Client: The target is a bacterial winged helix-turn-helix DNA-binding domain-containing protein.

Target sequence: MAATTSWLSLTDLGRIYGISAIHCGKTLEHQGWRDRRGRPTQSALDANAAMQTGPHGQGRTVLWNRTVCSQLLEQKGYEPMSRTLQVEQWTQLLEALQVGSPSITATADQMAEEMPGELLEDVNHQLAARGCRYRVSPRSLHARH

Starting binder: SDKDLIEELVSGDYDSFLEFVEAASRVLIAMGLPITAENVEILYFNAQDYKRKAAAGEYTQADLDEYYDELMAAN

Backbone model:
Amino acid sequence: MAATTSWLSLTDLGRIYGISAIHCGKTLEHQGWRDRRGRPTQSALDANAAMQTGPHGQGRTVLWNRTVCSQLLEQKGYEPMSRTLQVEQWTQLLEALQVGSPSITATADQMAEEMPGELLEDVNHQLAARGCRYRVSPRSLHARH
Amino acid sequence: SDKDLIEELVSGDYDSFLEFVEAASRVLIAMGLPITAENVEILYFNAQDYKRKAAAGEYTQADLDEYYDELMAAN
Repeated sequence: MAATTSWLSLTDLGRIYGISAIHCGKTLEHQGWRDRRGRPTQSALDANAAMQTGPHGQGRTVLWNRTVCSQLLEQKGYEPMSRTLQVEQWTQLLEALQVGSPSITATADQMAEEMPGELLEDVNHQLAARGCRYRVSPRSLHARH
Repeated sequence: SDKDLIEELVSGDYDSFLEFVEAASRVLIAMGLPITAENVEILYFNAQDYKRKAAAGEYTQADLDEYYDELMAAN
């Protein structure tokens, strides 16, 4: 069975490249694939870069073709986020959430559910090296959304 | 620029607070600043301030300059 491309939100596309959904959106808009209201343009549809899905009218979600949009992002000079930088980001973020703040209600456990599982060993090693007691639990223990 | 990163963050639409926190962490690491609870909180309050002012048509460059200055003053 031939593999199909993944259809991603701007948030998920941005995670591949370590950039925000807004930065992704601005890049797509500059290419002429996204209008100022966030809708795909005819050019995007013709390039198979985007699709709209949803049950009715205003409920439609715009999804972006990972393969096509990755080609664009890399052509524009973006690089997939390095493993070292991803490990550093997640380690610092989880440590910060373990410390916490009255205005920051996200917990380390909640945030860890979003972390790519391939980083688990490296992040836990780095947390230990920093003297942080927090550890990410293996996802095979039913830690899902 | 660093101010562009801050502006993109504070003006963004996020489906959840977790999404905002993750985006804030990316901005901090891109700016070479530590990802700490204080820094995330500063950015969160700035995003709230942005949303109020933008909705009222009162957001200006001076606001963005202050968001940047507050973050740098903490670091």

Consultant: The structures here are modeled, so every effect on binding is a prediction rather than a measurement.

Client: The first candidate puts D13P and I35R into the binder. What happens?

Consultant: Both are loop positions. Asp13 grazes target Ile22, while Ile35 rests against target Gln89, Gln92 and Leu93, its backbone hydrogen-bonding to Gln92. The pair is predicted to destabilize the complex severely. No reliable binding arrangement emerges, and neither mutation can be singled out.

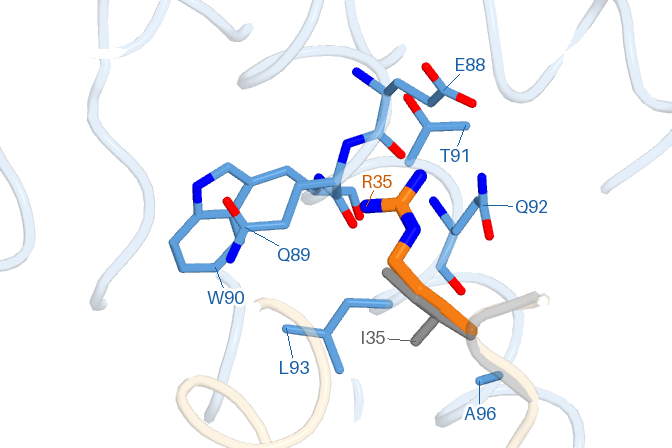
I35R overlaid on the earlier pose near target Gln89, Gln92 and Leu93, with the old side chain gray, the new one orange and target residues blue. These views use one predicted model apiece and draw its polar contacts as dashes; the text follows the consensus of the predictions, so the two can differ.

Client: What about E8Y with I35V?

Consultant: Glu8, in the binder's first helix, touches target Ile22 and His23 and forms a salt bridge with Lys26. Changing it along with Ile35 has a strongly negative predicted effect, leaving the binder's placement uncertain. Losing either the charge pair or some loop packing could be responsible.

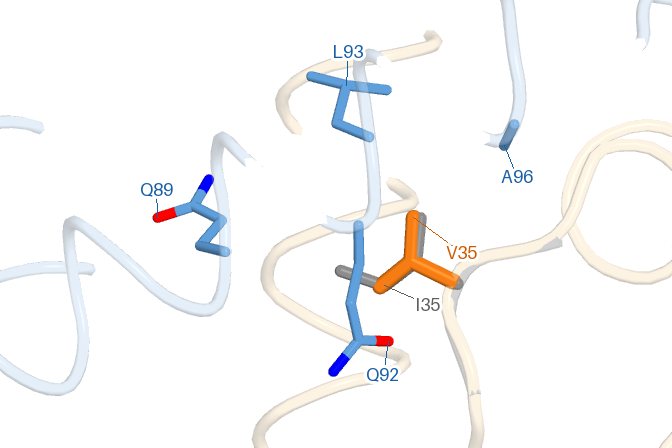
I35V overlaid on the earlier pose beside target Gln89, Gln92 and Leu93.

Client: And D13E with I29K?

Consultant: Binder Asp13 is peripheral, whereas Ile29, in the second helix, lies against target Leu85, Glu88 and Gln89. This candidate is predicted to be highly deleterious. There are no dependable new contacts to show which mutation matters.

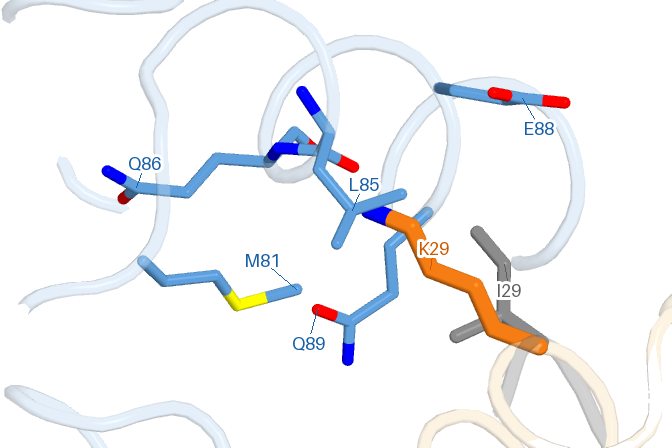
I29K superimposed on the earlier pose near target Leu85, Glu88 and Gln89.

Client: How do E19F and I35L fare?

Consultant: Glu19, in the binder's second helix, hydrogen-bonds to target Thr11, and binder Ile35 meets the helix carrying target Leu93. The predicted effect is sharply negative, with no trustworthy pose. Leucine preserves hydrophobicity but changes branching, though its effect cannot be separated from that of E19F.

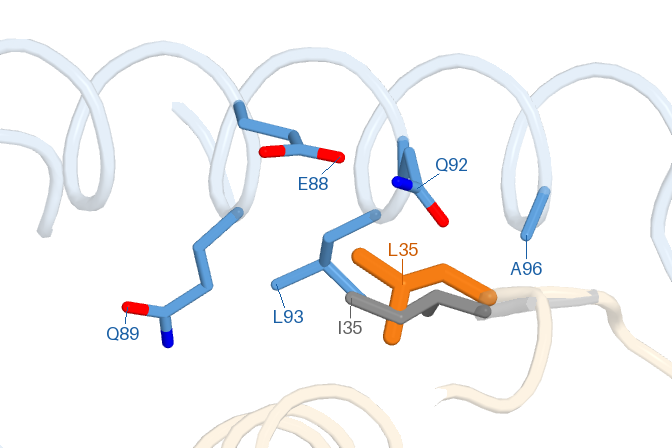
I35L placed on the earlier pose beside target Gln92 and Leu93.

Client: What does V21Q do alone?

Consultant: Val21, in the binder's second helix, contacts target Met111. Glutamine is predicted to destabilize the complex greatly. The bound geometry is unresolved, but a longer, polar side chain probably suits this hydrophobic spot poorly.

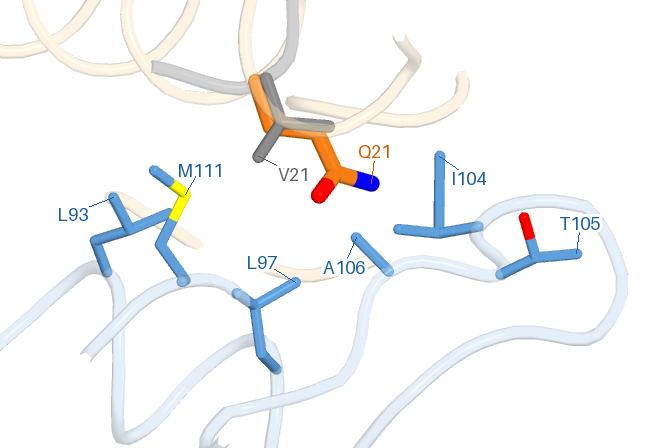
V21Q overlaid on the earlier pose among target Leu93, Ile104 and Met111.

Client: What about E19L plus T36W?

Consultant: Binder Glu19 bonds to target Thr11, and the binder's loop residue Thr36 just brushes target Ala96. Together the mutations are predicted to be very deleterious. Without a credible pose, the lost hydrogen bond and the added bulk both remain possible causes.

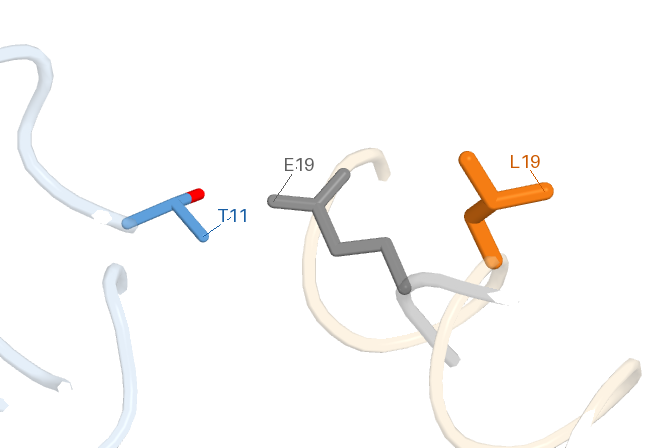
E19L superimposed on the earlier pose next to target Thr11.

Client: And F45E?

Consultant: Phe45, in the binder's third helix, leans on target Ser103. The predicted effect is strongly negative, and no clear docking results. One possibility is that another negative charge is unwelcome a helical turn from binder Glu41.

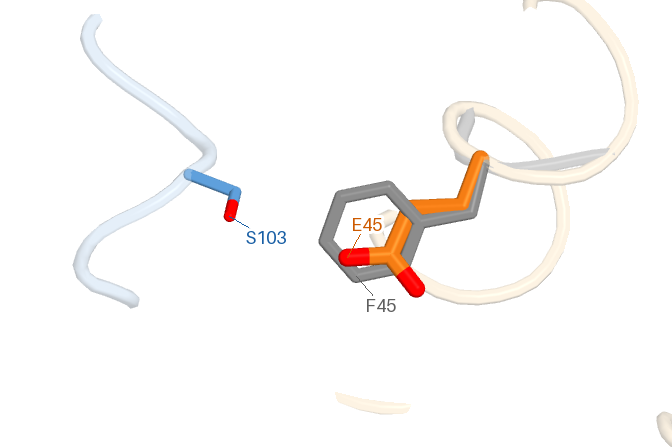
F45E placed on the earlier pose beside target Ser103.

Client: How about E8S with E22Q?

Consultant: Binder Glu8 pairs with target Lys26. Glu22, in the binder's second helix, pairs with target Arg15 and touches Trp90 and Met111. These mutations are predicted to destabilize the complex heavily, leaving no convincing pose. Both salt bridges lose their acidic partner, but they need not matter equally.

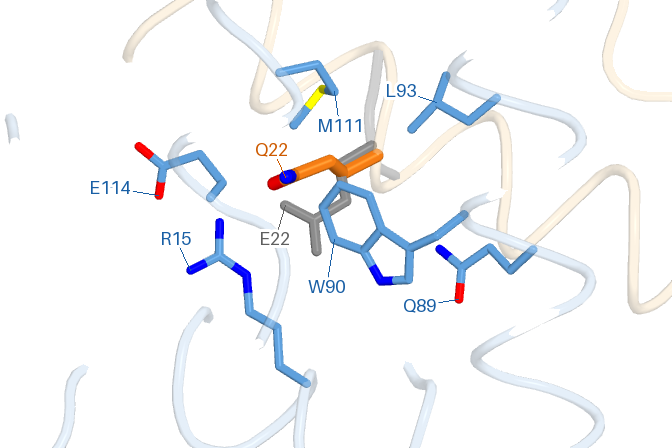
E22Q overlaid on the earlier pose near target Arg15, Trp90 and Met111.

Client: What comes of R26P and I35F?

Consultant: Arg26, in the binder's second helix, touches target Gly18 and sits near the likewise positive Arg15. Replacing it together with binder Ile35 is predicted to be severely deleterious. Placement is unreliable; proline may disrupt the helix, or phenylalanine may crowd the loop's contact site.

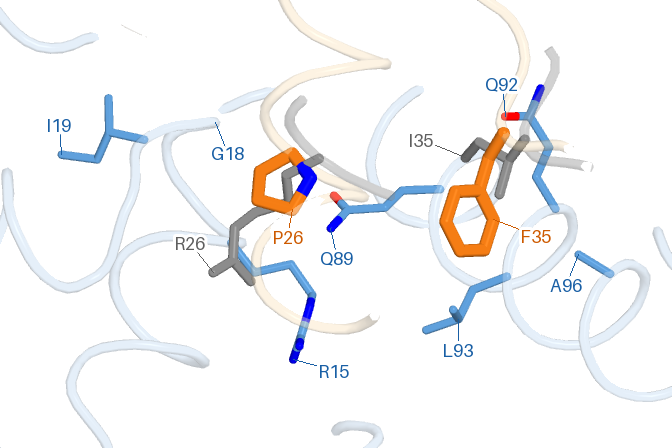
I35F and R26P with target Arg15, Gly18, Gln92 and Leu93.

Client: And T36Y by itself?

Consultant: Binder Thr36 has only marginal contact with target Ala96. Tyrosine's predicted effect is large and negative, with no settled pose. The old contact doesn't explain this, though the loop may tolerate aromatic bulk poorly, which would also fit the T36W candidate.

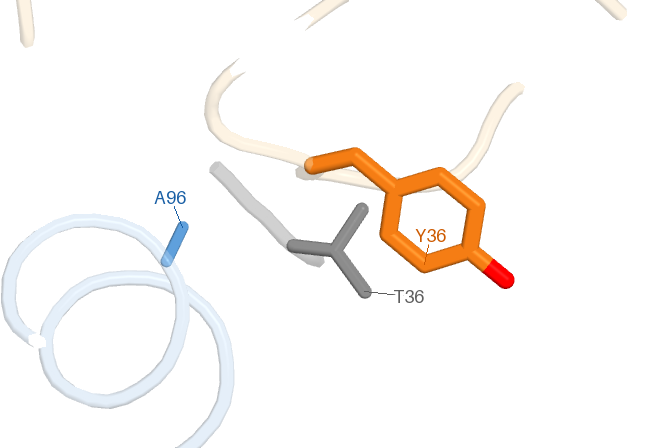
T36Y beside target Ala96.

Client: What about I29K without D13E?

Consultant: This isolates the binder residue lying against target Leu85, Glu88 and Gln89. Lysine alone is predicted to destabilize the complex greatly. No dependable arrangement appears, suggesting that hydrophobic packing matters more here than a possible charge pair with Glu88.

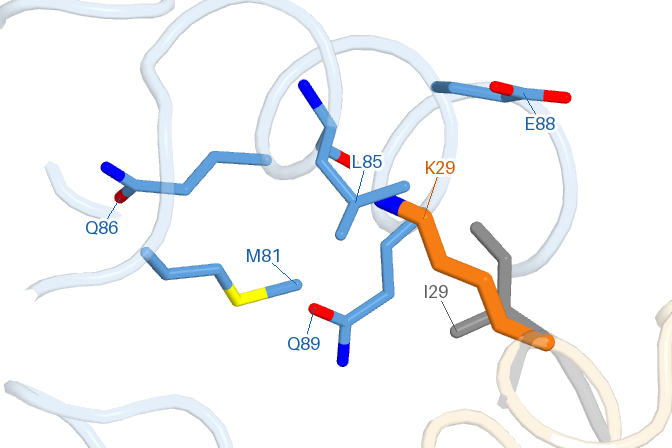
I29K overlaid on the earlier pose with target Leu85, Glu88 and Gln89.

Client: How does F17Q fare?

Consultant: Phe17, in the binder's second helix, covers target loop residues Ile104, Thr105 and Ala106. The mutation is predicted to be highly beneficial, and this candidate replaces the start as the working design. Gln17 still touches Ile104, and hydrogen-bonds to the backbone of target Ser103, Thr105 and Ala106 and to Thr105's side chain. Its amide probably satisfies exposed polar groups that a phenyl ring cannot. Binder Val21 also gains contact with Ile104.

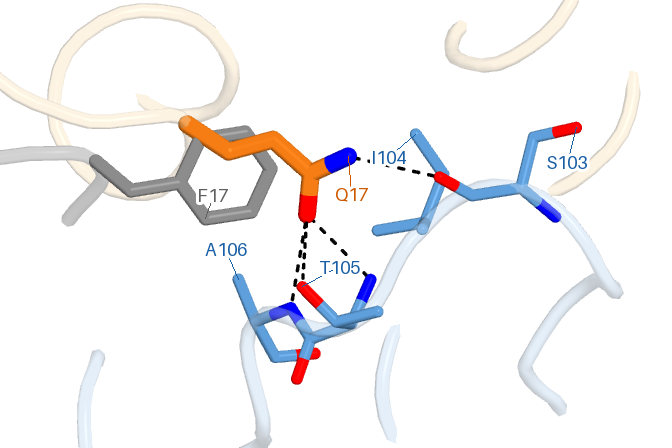
F17Q alongside target Ser103, Ile104, Thr105 and Ala106.

Client: What does I35S do on that background?

Consultant: Binder Ile35 spans target Gln89, Gln92 and Leu93. The predicted effect is strongly negative. Serine keeps the backbone hydrogen bond and packing with Gln92 but loses the other two, and binder Ser25 loses its bond to Gln89. The backbone bond apparently cannot compensate for missing hydrophobic bulk.

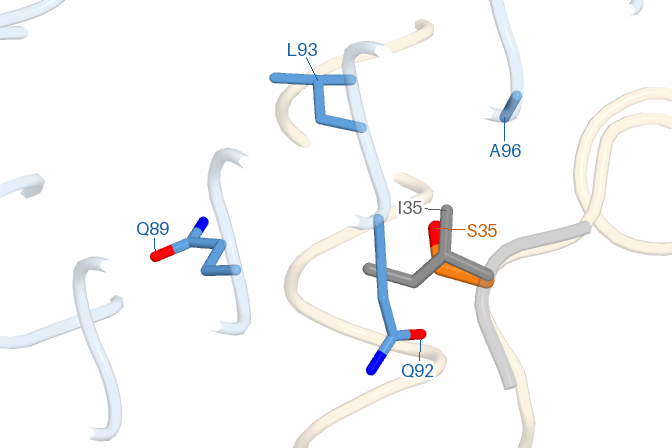
I35S beside target Gln89, Gln92 and Leu93.

Client: And Q17L?

Consultant: Binder Gln17 hydrogen-bonds along the target loop around Thr105. Leucine is predicted to be deleterious, so glutamine stays. Leu17 touches target Ile104, Thr105 and Ala106, as phenylalanine does, but forms no hydrogen bonds, supporting the idea that this loop prefers a polar partner.

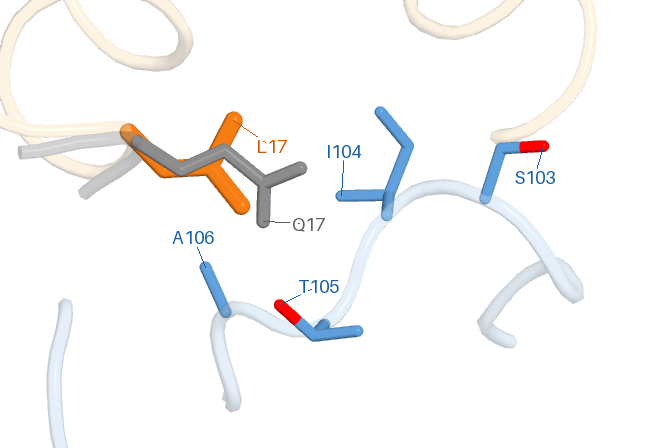
Q17L near target Ser103, Ile104, Thr105 and Ala106.

Client: What about E22V together with F45K?

Consultant: Binder Glu22 bridges to target Arg15 and contacts Trp90 and Met111, close to the negative Glu114. Binder Phe45 touches target Ser103. The pair is predicted to stabilize the complex, and both mutations join the working design. Val22 nestles against Met111, Lys45 scarcely reaches Ser103, and binder Leu18 gains contact with Glu114. Relieving repulsion may outweigh the lost salt bridge, or lysine may complement binder Glu41; neither mutation can take the credit alone.

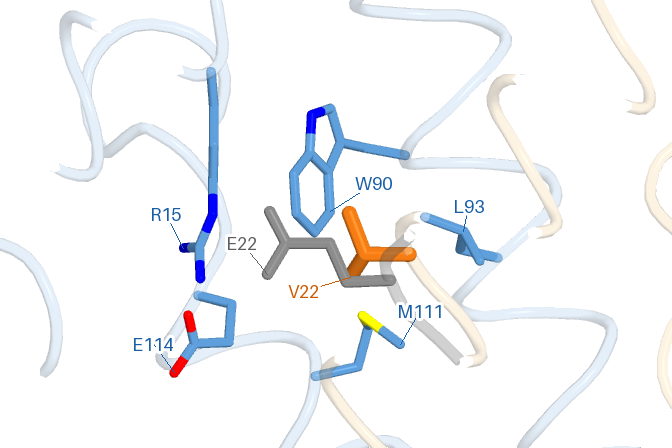
E22V among target Arg15, Trp90, Met111 and Glu114.

Client: How about R26Y?

Consultant: In the working design, Arg26 only skims target Gly18, Met81 and Gln89. The predicted effect is positive, and tyrosine is carried forward. It lies against target Gly18, Ile19, Ser20 and Gln89, while binder Glu8 regains packing with target Ile22, His23 and Lys26. The ring plausibly fills this space better, without placing a positive charge near target Arg15.

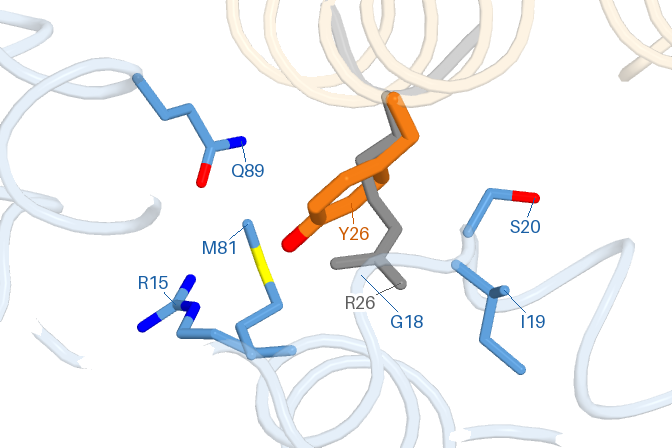
R26Y near target Gly18, Ile19, Ser20 and Gln89, with the old binder overlaid on the new pose.

Client: What happens with L18K and V40L?

Consultant: Leu18, in the binder's second helix, contacts target Gln110, Met111 and Glu114. Val40, in its third, contacts target Ile104. The combination is predicted to be neutral and is not kept. Lys18 retains those neighbors and adds salt bridges to target Glu113 and Glu114, while Leu40 only grazes target Leu93, Ala96 and Ile104. A gain and a loss may cancel, or both may be small.

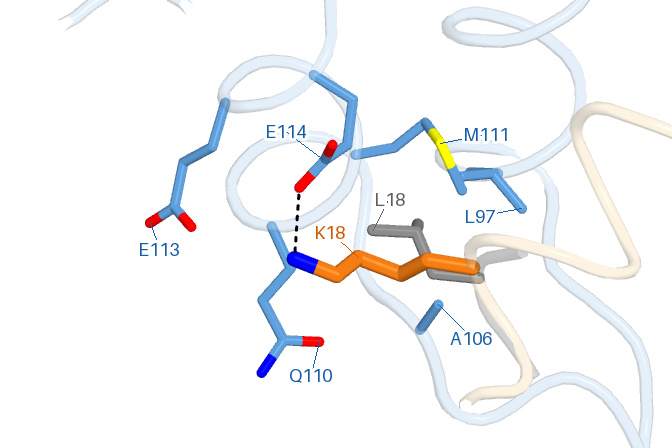
L18K with target Gln110, Met111, Glu113 and Glu114.

Client: And E41W?

Consultant: Glu41, in the binder's third helix, hydrogen-bonds to target Ser101 and Ser103 and touches Pro102. The predicted effect is negligible, so the working design stands. Tryptophan keeps only packing against Ser101. The contacts don't explain this tolerance, although exposed hydrogen bonds often add little because water competes for them.

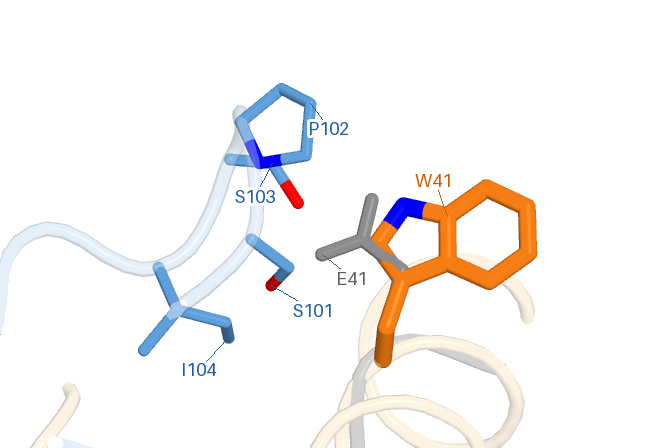
E41W beside target Ser101, Pro102 and Ser103.

Client: What does I35Y do?

Consultant: Binder Ile35 still sits against target Gln89, Gln92 and Leu93. Tyrosine is predicted to destabilize the complex and is not adopted. It keeps the backbone bond and touches target Gln92, Leu93 and Ala96, but loses Gln89, while binder Val21 loses target Ile104 and Met111. The larger ring may shift the binder off those hydrophobic contacts.

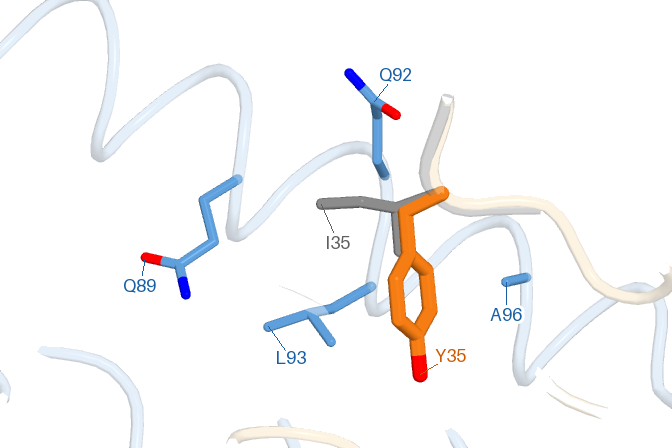
I35Y near target Gln89, Gln92, Leu93 and Ala96.

Client: Which design ranks best overall?

Consultant: The one carrying F17Q, E22V, R26Y and F45K. Together these are predicted to stabilize the complex greatly relative to the start, with a confidently modeled interface.

Final binder: SDKDLIEELVSGDYDSQLEFVVAASYVLIAMGLPITAENVEILYKNAQDYKRKAAAGEYTQADLDEYYDELMAAN

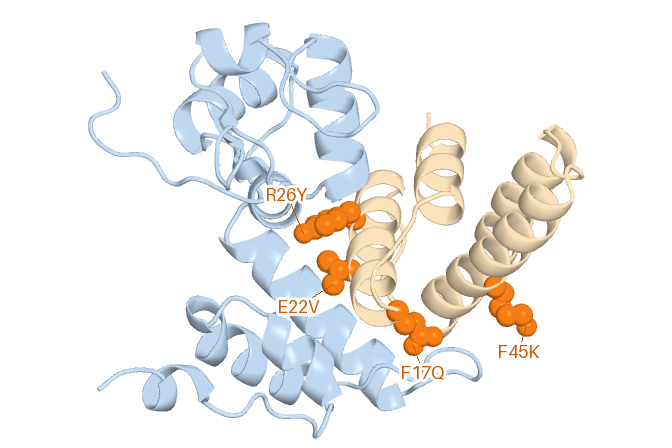
The whole final complex, with the target pale blue, the binder pale orange and side chains that differ from the start as orange spheres.

Client: So what does this target want from a binder?

Consultant: The predictions favor glutamine at binder position 17, hydrogen-bonding to the target's loop from Ser103 to Ala106. They favor hydrophobic side chains at binder Val21, against target Ile104 and Met111, and at binder Ile29 and Ile35, along the target helix from Leu85 to Leu93. Tyrosine at binder position 26 adds packing around target Gly18. Binder Val22 and Lys45 are supported only as a pair, while position 41 appears more permissive.

The predictions argue against nonpolar residues at binder position 17, glutamine at 21, lysine at 29, much smaller or larger side chains at 35, aromatic bulk at 36 and glutamate at 45. Overall, they favor snug packing and hydrogen bonds to the target's exposed backbone more clearly than extra salt bridges.